User: A tyrosine sits among leucines on a helix of my target, bacterial holo-[acyl-carrier-protein] synthase. How does a nanobody meet it?

Target: MSNRVGIDFVHTGRIRDLVSASSSAELRRIWTDRELEECDGRLDSLAGRWAAKEAVLKCLRSGIVEHPLTNIEVLKSPLDGSPHLRLHRSTLYFSLLQELSRWTISISHDIGIAIAISVVEESTHTNPHRPKSQDALRRR

Starting nanobody: EVQLVESGGGLVQAGGSLRLSCVASGITIDDDDLAWYRQPPGNERDWVATINDDASIYADSVKGRFTVSRDNAKNTLYLQMNSLEPEDTATYYCWDYDTMIWGQGTLVTVSS

This is the structural model for those sequences.
């Protein structure tokens, strides 16, 4: 077993500028309805979710494959409040075909900055030459 | 009230076959992304197979030997396991990605 690690930083001022300049529909291309509800307008929470999505993207190592940010959903666990990753649609299937299924996410905030780290276990028995299912993944 | 209940596990000799079932109640599964996972003794849960309306996909270790399917009328997910190997010994769980619930698991033991 080996691990992939992604890390990213997001300035909350960047999130403030984005939110003030964007329609509700444009924001929903970045955050899911559930993420928006959980964050309740707090810029540090929104920044944390974005940083986590970017950290996950680094683990996916997608090459030319595009992943909509709403396919990478970060929610709080009802059990302990820790961040919990949900992958959706083509992004879920992309990750499963690479046998990337055991994810750990951590998010921290400080004044003006959110940081996230993503770790995923990668099977060493994975065939690096994937089947030709990539056409379905590109559909989204 | 929402439940996934796995069944069909048991003891089988290497080279044998089993068919697992996962019956859902409290939800309908016909549009959901569904999966089988397995947990070998003393190890973490590993992904086995996933199915949706369009496709089914498999972990490399089971590809060609296992087939996932579903019967929407019976609200049931299946896993047909052929050419079983001792390394397939595990507790098998079904998972619904949309509701984020697990079943209780069914034990499969493959003897050499």
């Amino acid at each position: 077993m080996s691990n992939r690690v992604g890390i990213d930083f997001v300035h909350t001022g960047r999130i403030r500028d984005l939110v003030s300049a964007s329609s509700s529909a444009e924001l929903r291309r970045i955050w899911t309805d559930r993420e928006l509800e959980e964050c309740d307008g707090r810029l540090d929470s929104l920044a944390g979710r974005w940083a986590a999505k970017e950290a996950v993207l680094k683990c996916l190592r997608s090459g030319i494959v595009e992943h909509p940010l709403t396919n990478i959903e970060v929610l709080k666990s009802p059990l302990d409040g820790s961040p919990h990753l949900r992958l959706h649609r083509s992004t879920l299937y992309f990750s499963l075909l690479q046998e990337l299924s055991r994810w750990t996410i951590s998010i921290s905030h400080d004044i003006g900055i959110a940081i996230a780290i993503s770790v995923v276990e990668e099977s060493t028995h994975t065939n690096p030459h994937r089947p030709k299912s990539q056409d379905a993944l590109r559909r989204r | 009230e929402v439940q996934l209940v796995e069944s069909g596990g048991g003891l089988v000799q290497a080279g044998g076959s089993l068919r697992l079932s996962c019956v859902a109640s409290g939800i309908t599964i016909d549009d959901d992304d569904l999966a089988w996972y397995r947990q070998p003794p003393g190890n973490e849960r590993d992904w086995v197979a996933t199915i949706n309306d369009d496709a089914s996909i498999y972990a490399d270790s089971v590809k060609g030997r296992f087939t996932v399917s579903r019967d929407n009328a019976k609200n049931t997910l299946y896993l047909q396991m052929n050419s079983l190997e001792p390394e397939d010994t595990a507790t098998y769980y079904c998972w619904d990605y949309d509701t984020m619930i697990w079943g209780q698991g069914t034990l499969v033991t493959v003897s050499s």

Expert: Numbering each chain sequentially, the binder's D33, T50, N52 and I57 surround that tyrosine, target Y93. Framework residues reach target L96 and R102. All structures and binding outcomes here are computed, not measured.

User: How do you rate D54S+I57V for binding?

Expert: Harmful, by prediction. In CDR2, D54 has no steady contact, while I57 rests against target Y93, L96 and L97. Valine may be too short there, but the candidate cannot be placed reliably.

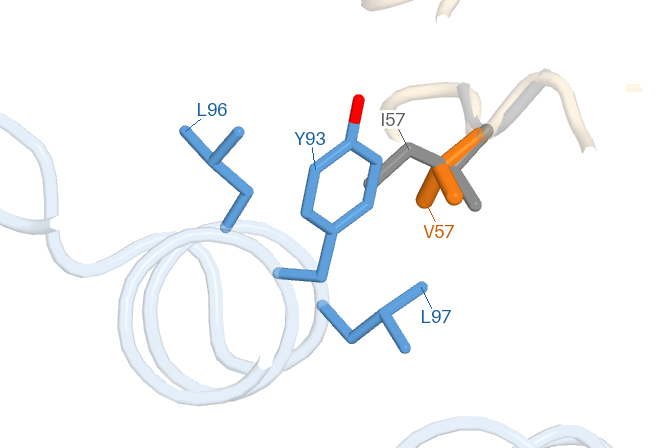
I57V overlaid on the earlier pose near target Y93, L96 and L97, with old side chains gray, new orange and target residues blue. Each close-up shows one of several predicted models, with close polar atoms joined by dashes; the text counts only contacts that most of the models share.

User: Should D33N+N52H go into affinity maturation?

Expert: No, it is predicted to undermine binding. D33 in CDR1 and N52 in CDR2 both hydrogen-bond to target Y93. Removing a charge and adding a ring may disturb that arrangement, though the new pose is uncertain.

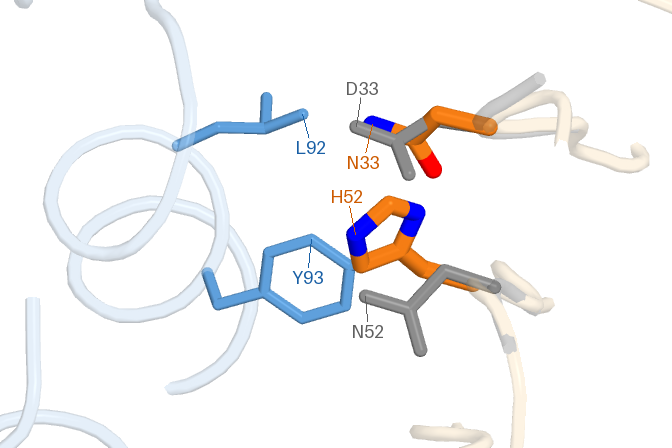
D33N+N52H overlaid on the earlier pose near target L92 and Y93.

User: Does A55L+M100Q outperform the start?

Expert: Yes, by a wide predicted margin, so both edits stay. In CDR2, leucine reaches target Y93 where alanine made no steady contact, plausibly burying more of the ring. In CDR3, Q100 lies against target R86 as methionine did. The pose shifts, and binder E44 gains a salt bridge to target R102. Neither edit can be credited alone.

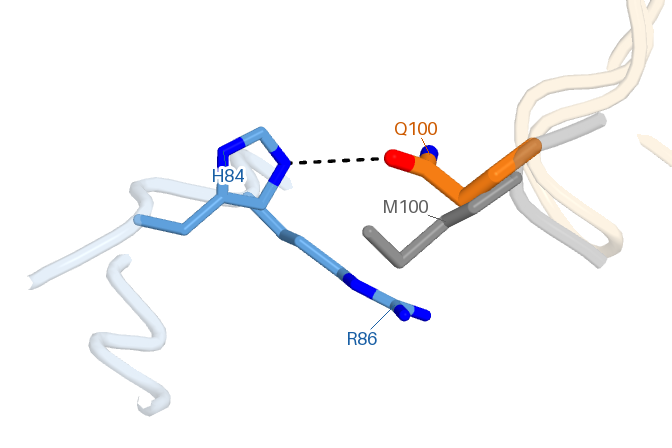
M100Q beside target H84 and R86.

User: How would you rate D33Q+Y97F?

Expert: Very harmful, most likely. Binder D33 hydrogen-bonds to target Y93, and Y97 in CDR3 touches target L92. The edits remove a charge and a hydroxyl, but without a dependable pose, the cause stays open.

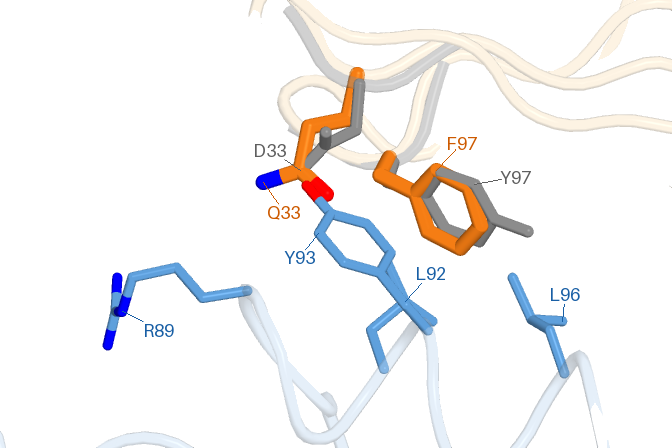
D33Q+Y97F overlaid on the earlier pose near target R89, L92, Y93 and L96.

User: Is L55E+I57F worth including?

Expert: No, predicted binding falls sharply, and no trustworthy pose emerges. Both original side chains cover target Y93. Glutamate may put a charge against that nonpolar surface, and phenylalanine may crowd it.

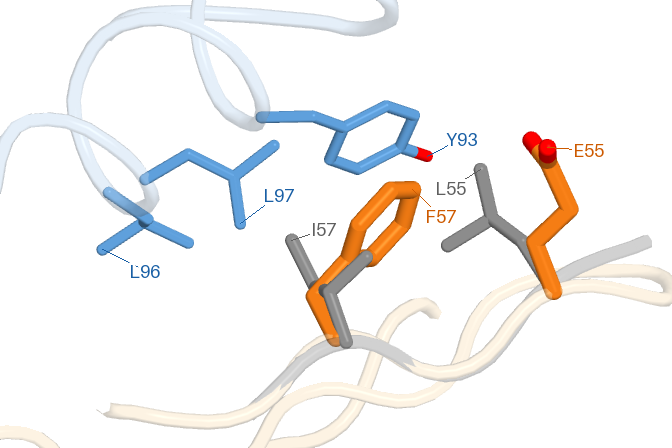
L55E+I57F overlaid on the earlier pose near target Y93, L96 and L97.

User: Does T50N+Y58F beat the best design so far?

Expert: No, it is predicted to do far worse. In CDR2, T50 contacts target L96 and Y58 grazes target L97. The more polar asparagine may suit a leucine neighbour poorly, though the candidate's placement is unclear.

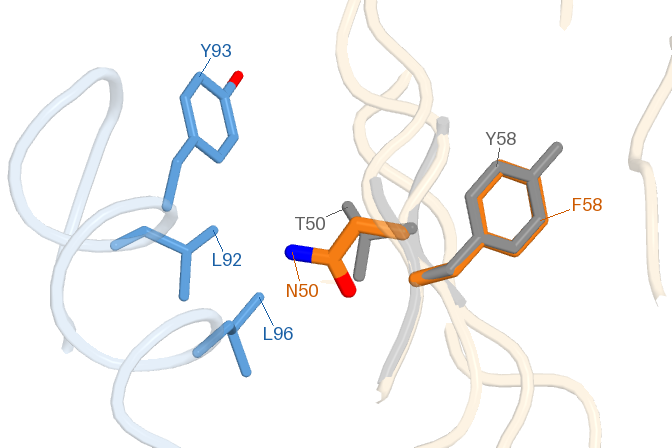
T50N+Y58F overlaid on the earlier pose near target L92, Y93 and L96.

User: What is your rating of L55I+Y97N?

Expert: Beneficial, most likely, and both edits carry forward. I55 still covers target Y93. Binder N97 keeps the contact with target L92 and adds a hydrogen bond to the target's L87 backbone, which a short amide may reach more easily. The pose shifts, bringing binder D33 against L92 too.

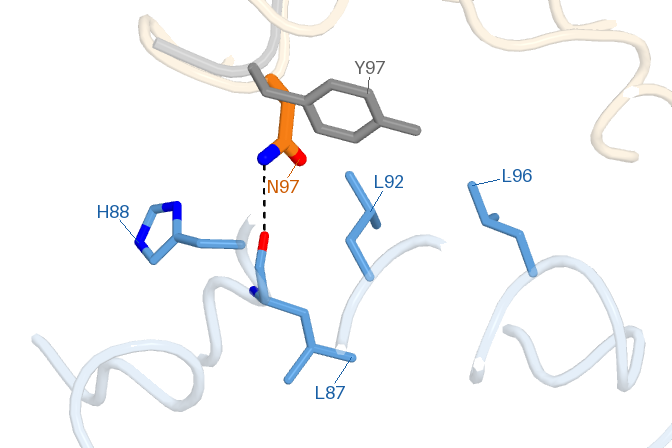
Y97N beside target L87, H88, L92 and L96.

User: Should N97I+Q100D go in?

Expert: No, it is expected to undermine binding badly. Isoleucine's side chain cannot hydrogen-bond to target L87, and aspartate has less reach than glutamine along target R86, despite its complementary charge. Either could matter, as the pose is unresolved.

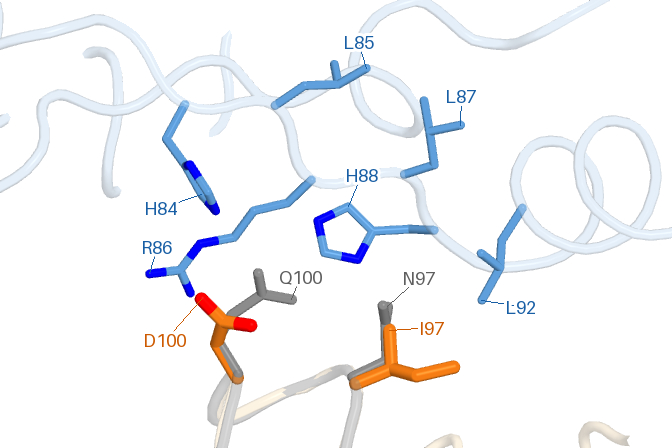
N97I+Q100D overlaid on the earlier pose near target R86, L87 and L92.

User: Does D33R+T50M outperform the best design so far?

Expert: No, it falls far short in the predictions. R33 loses aspartate's hold on target L92 and Y93, perhaps because it is long and positive near target R89. M50 trades target L96 for L92 and Y93, and the shifted binder loses contacts with target R102.

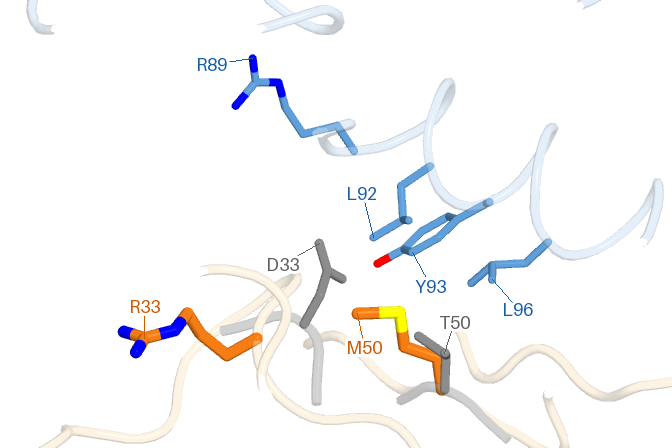
D33R+T50M beside target R89, L92, Y93 and L96.

User: How does N52W+I57Y rate?

Expert: Very harmful, by prediction. W52 gives up the hydrogen bond to target Y93 and leans on target R89. Y57 keeps Y93 but loses target L96 and L97. The large rings seem to displace the binder, whose D33 also leaves Y93.

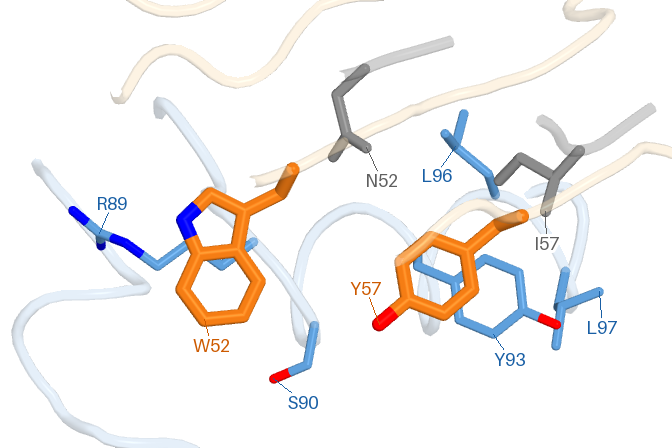
N52W+I57Y beside target R89, Y93, L96 and L97.

User: Does I55L+Q100L belong in the next round?

Expert: No, modelled binding is much weaker. L100 still touches target R86, but the pose shifts, L55 slips off target Y93, and binder D33 leaves target L92. Leucine served at 55 earlier, so losing glutamine's polar tip may matter more.

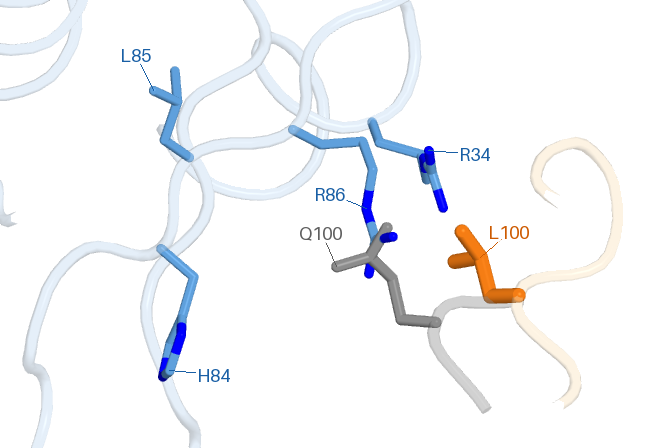
Q100L beside target R34, H84, L85 and R86.

User: Does T50V+D53N improve on the best design so far?

Expert: Yes, it is predicted to bind better, and both edits stay. Valine swaps threonine's hydroxyl for a methyl and moves from target L96 to Y93, plausibly a better nonpolar fit. Position 53, in CDR2, makes no steady contact either way. In the shifted pose, binder W47 reaches target L97, binder W95 meets target L92, and binder D33 hydrogen-bonds to the target's R89 backbone.

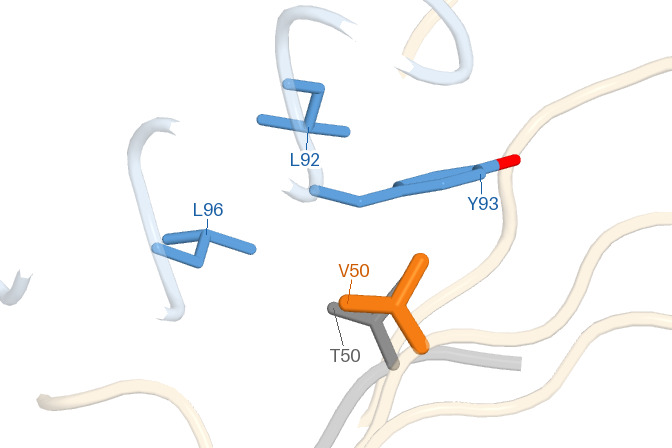
T50V beside target L92, Y93 and L96.

User: How do you rate V50A+N97G?

Expert: Very harmful, most likely. A50 still touches target Y93, but G97 loses the hydrogen bond to target L87 and only brushes target H88. Binder D98 also loses its salt bridge to target R34, suggesting that glycine loosens CDR3.

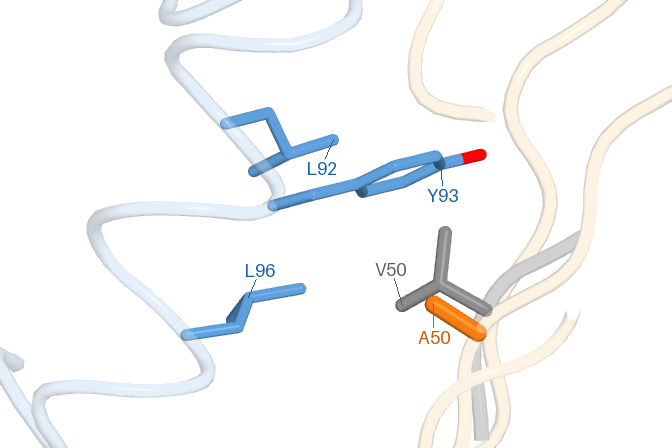
V50A beside target L92, Y93 and L96.

User: Should I57S+Y58F be included?

Expert: No, it is predicted to weaken binding. Small, polar serine only skims target Y93 and L97, which isoleucine covered, and binder D33 loses Y93. F58 grazes L97 as tyrosine did, so serine seems the likelier cause.

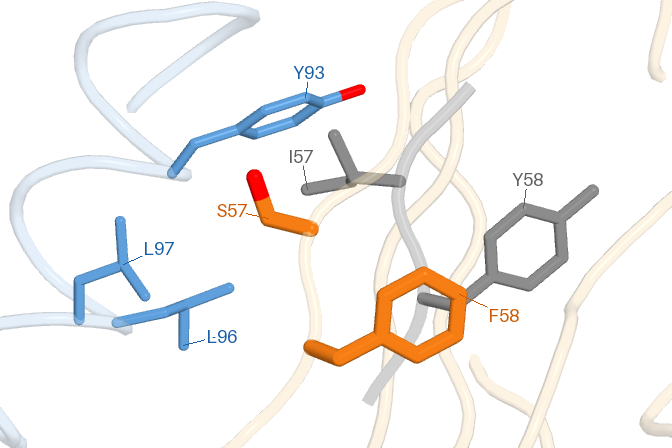
I57S+Y58F beside target Y93, L96 and L97.

User: Does V50I+Q100R outperform the best design so far?

Expert: No, its predicted binding is far poorer. I50 extends from target Y93 to L92 and L96, but R100 brings a positive charge close to target R86. Repulsion may outweigh the added contact: the pose shifts, and binder W95 leaves L92.

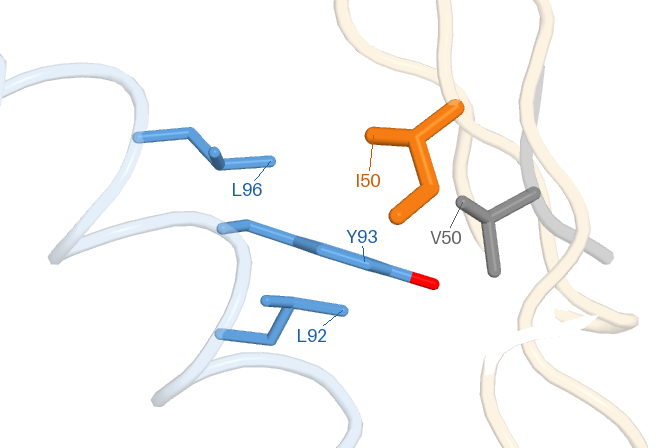
V50I beside target L92, Y93 and L96.

User: Which design comes out best?

Expert: The one carrying T50V+D53N+A55I+Y97N+M100Q. It is predicted to bind far better than the start, with a confidently modelled interface.

Final nanobody: EVQLVESGGGLVQAGGSLRLSCVASGITIDDDDLAWYRQPPGNERDWVAVINNDISIYADSVKGRFTVSRDNAKNTLYLQMNSLEPEDTATYYCWDNDTQIWGQGTLVTVSS

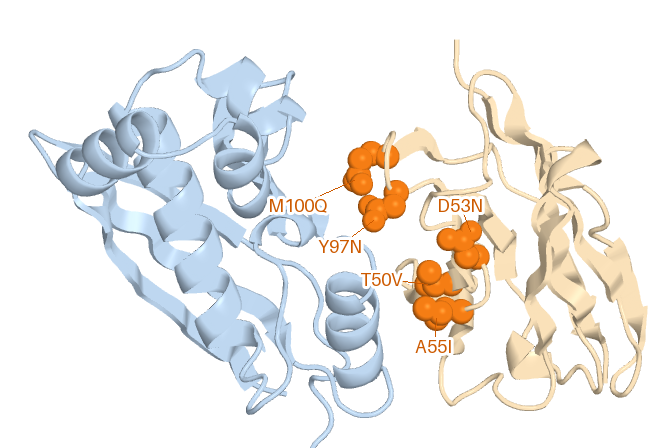
The final complex, with the target pale blue, the binder pale orange and the changed side chains as orange spheres.

User: What does this target want from a binder?

Expert: The predictions favor surrounding target Y93 with medium-sized aliphatic side chains, V50, I55 and I57, plus hydrogen bonds from D33 and N52. Binder W47 and W95 cover the neighbouring leucines. In CDR3, they favor neutral amides: N97 for the target's L87 backbone and Q100 along target R86. The binder's acidic E44 and D98 pair with target R102 and R34, respectively.

They disfavor replacing D33, rings at 52, smaller or aromatic residues at 57, nonpolar replacements for N97, and either charge at 100. Because the edits come in pairs, each individual preference remains an inference.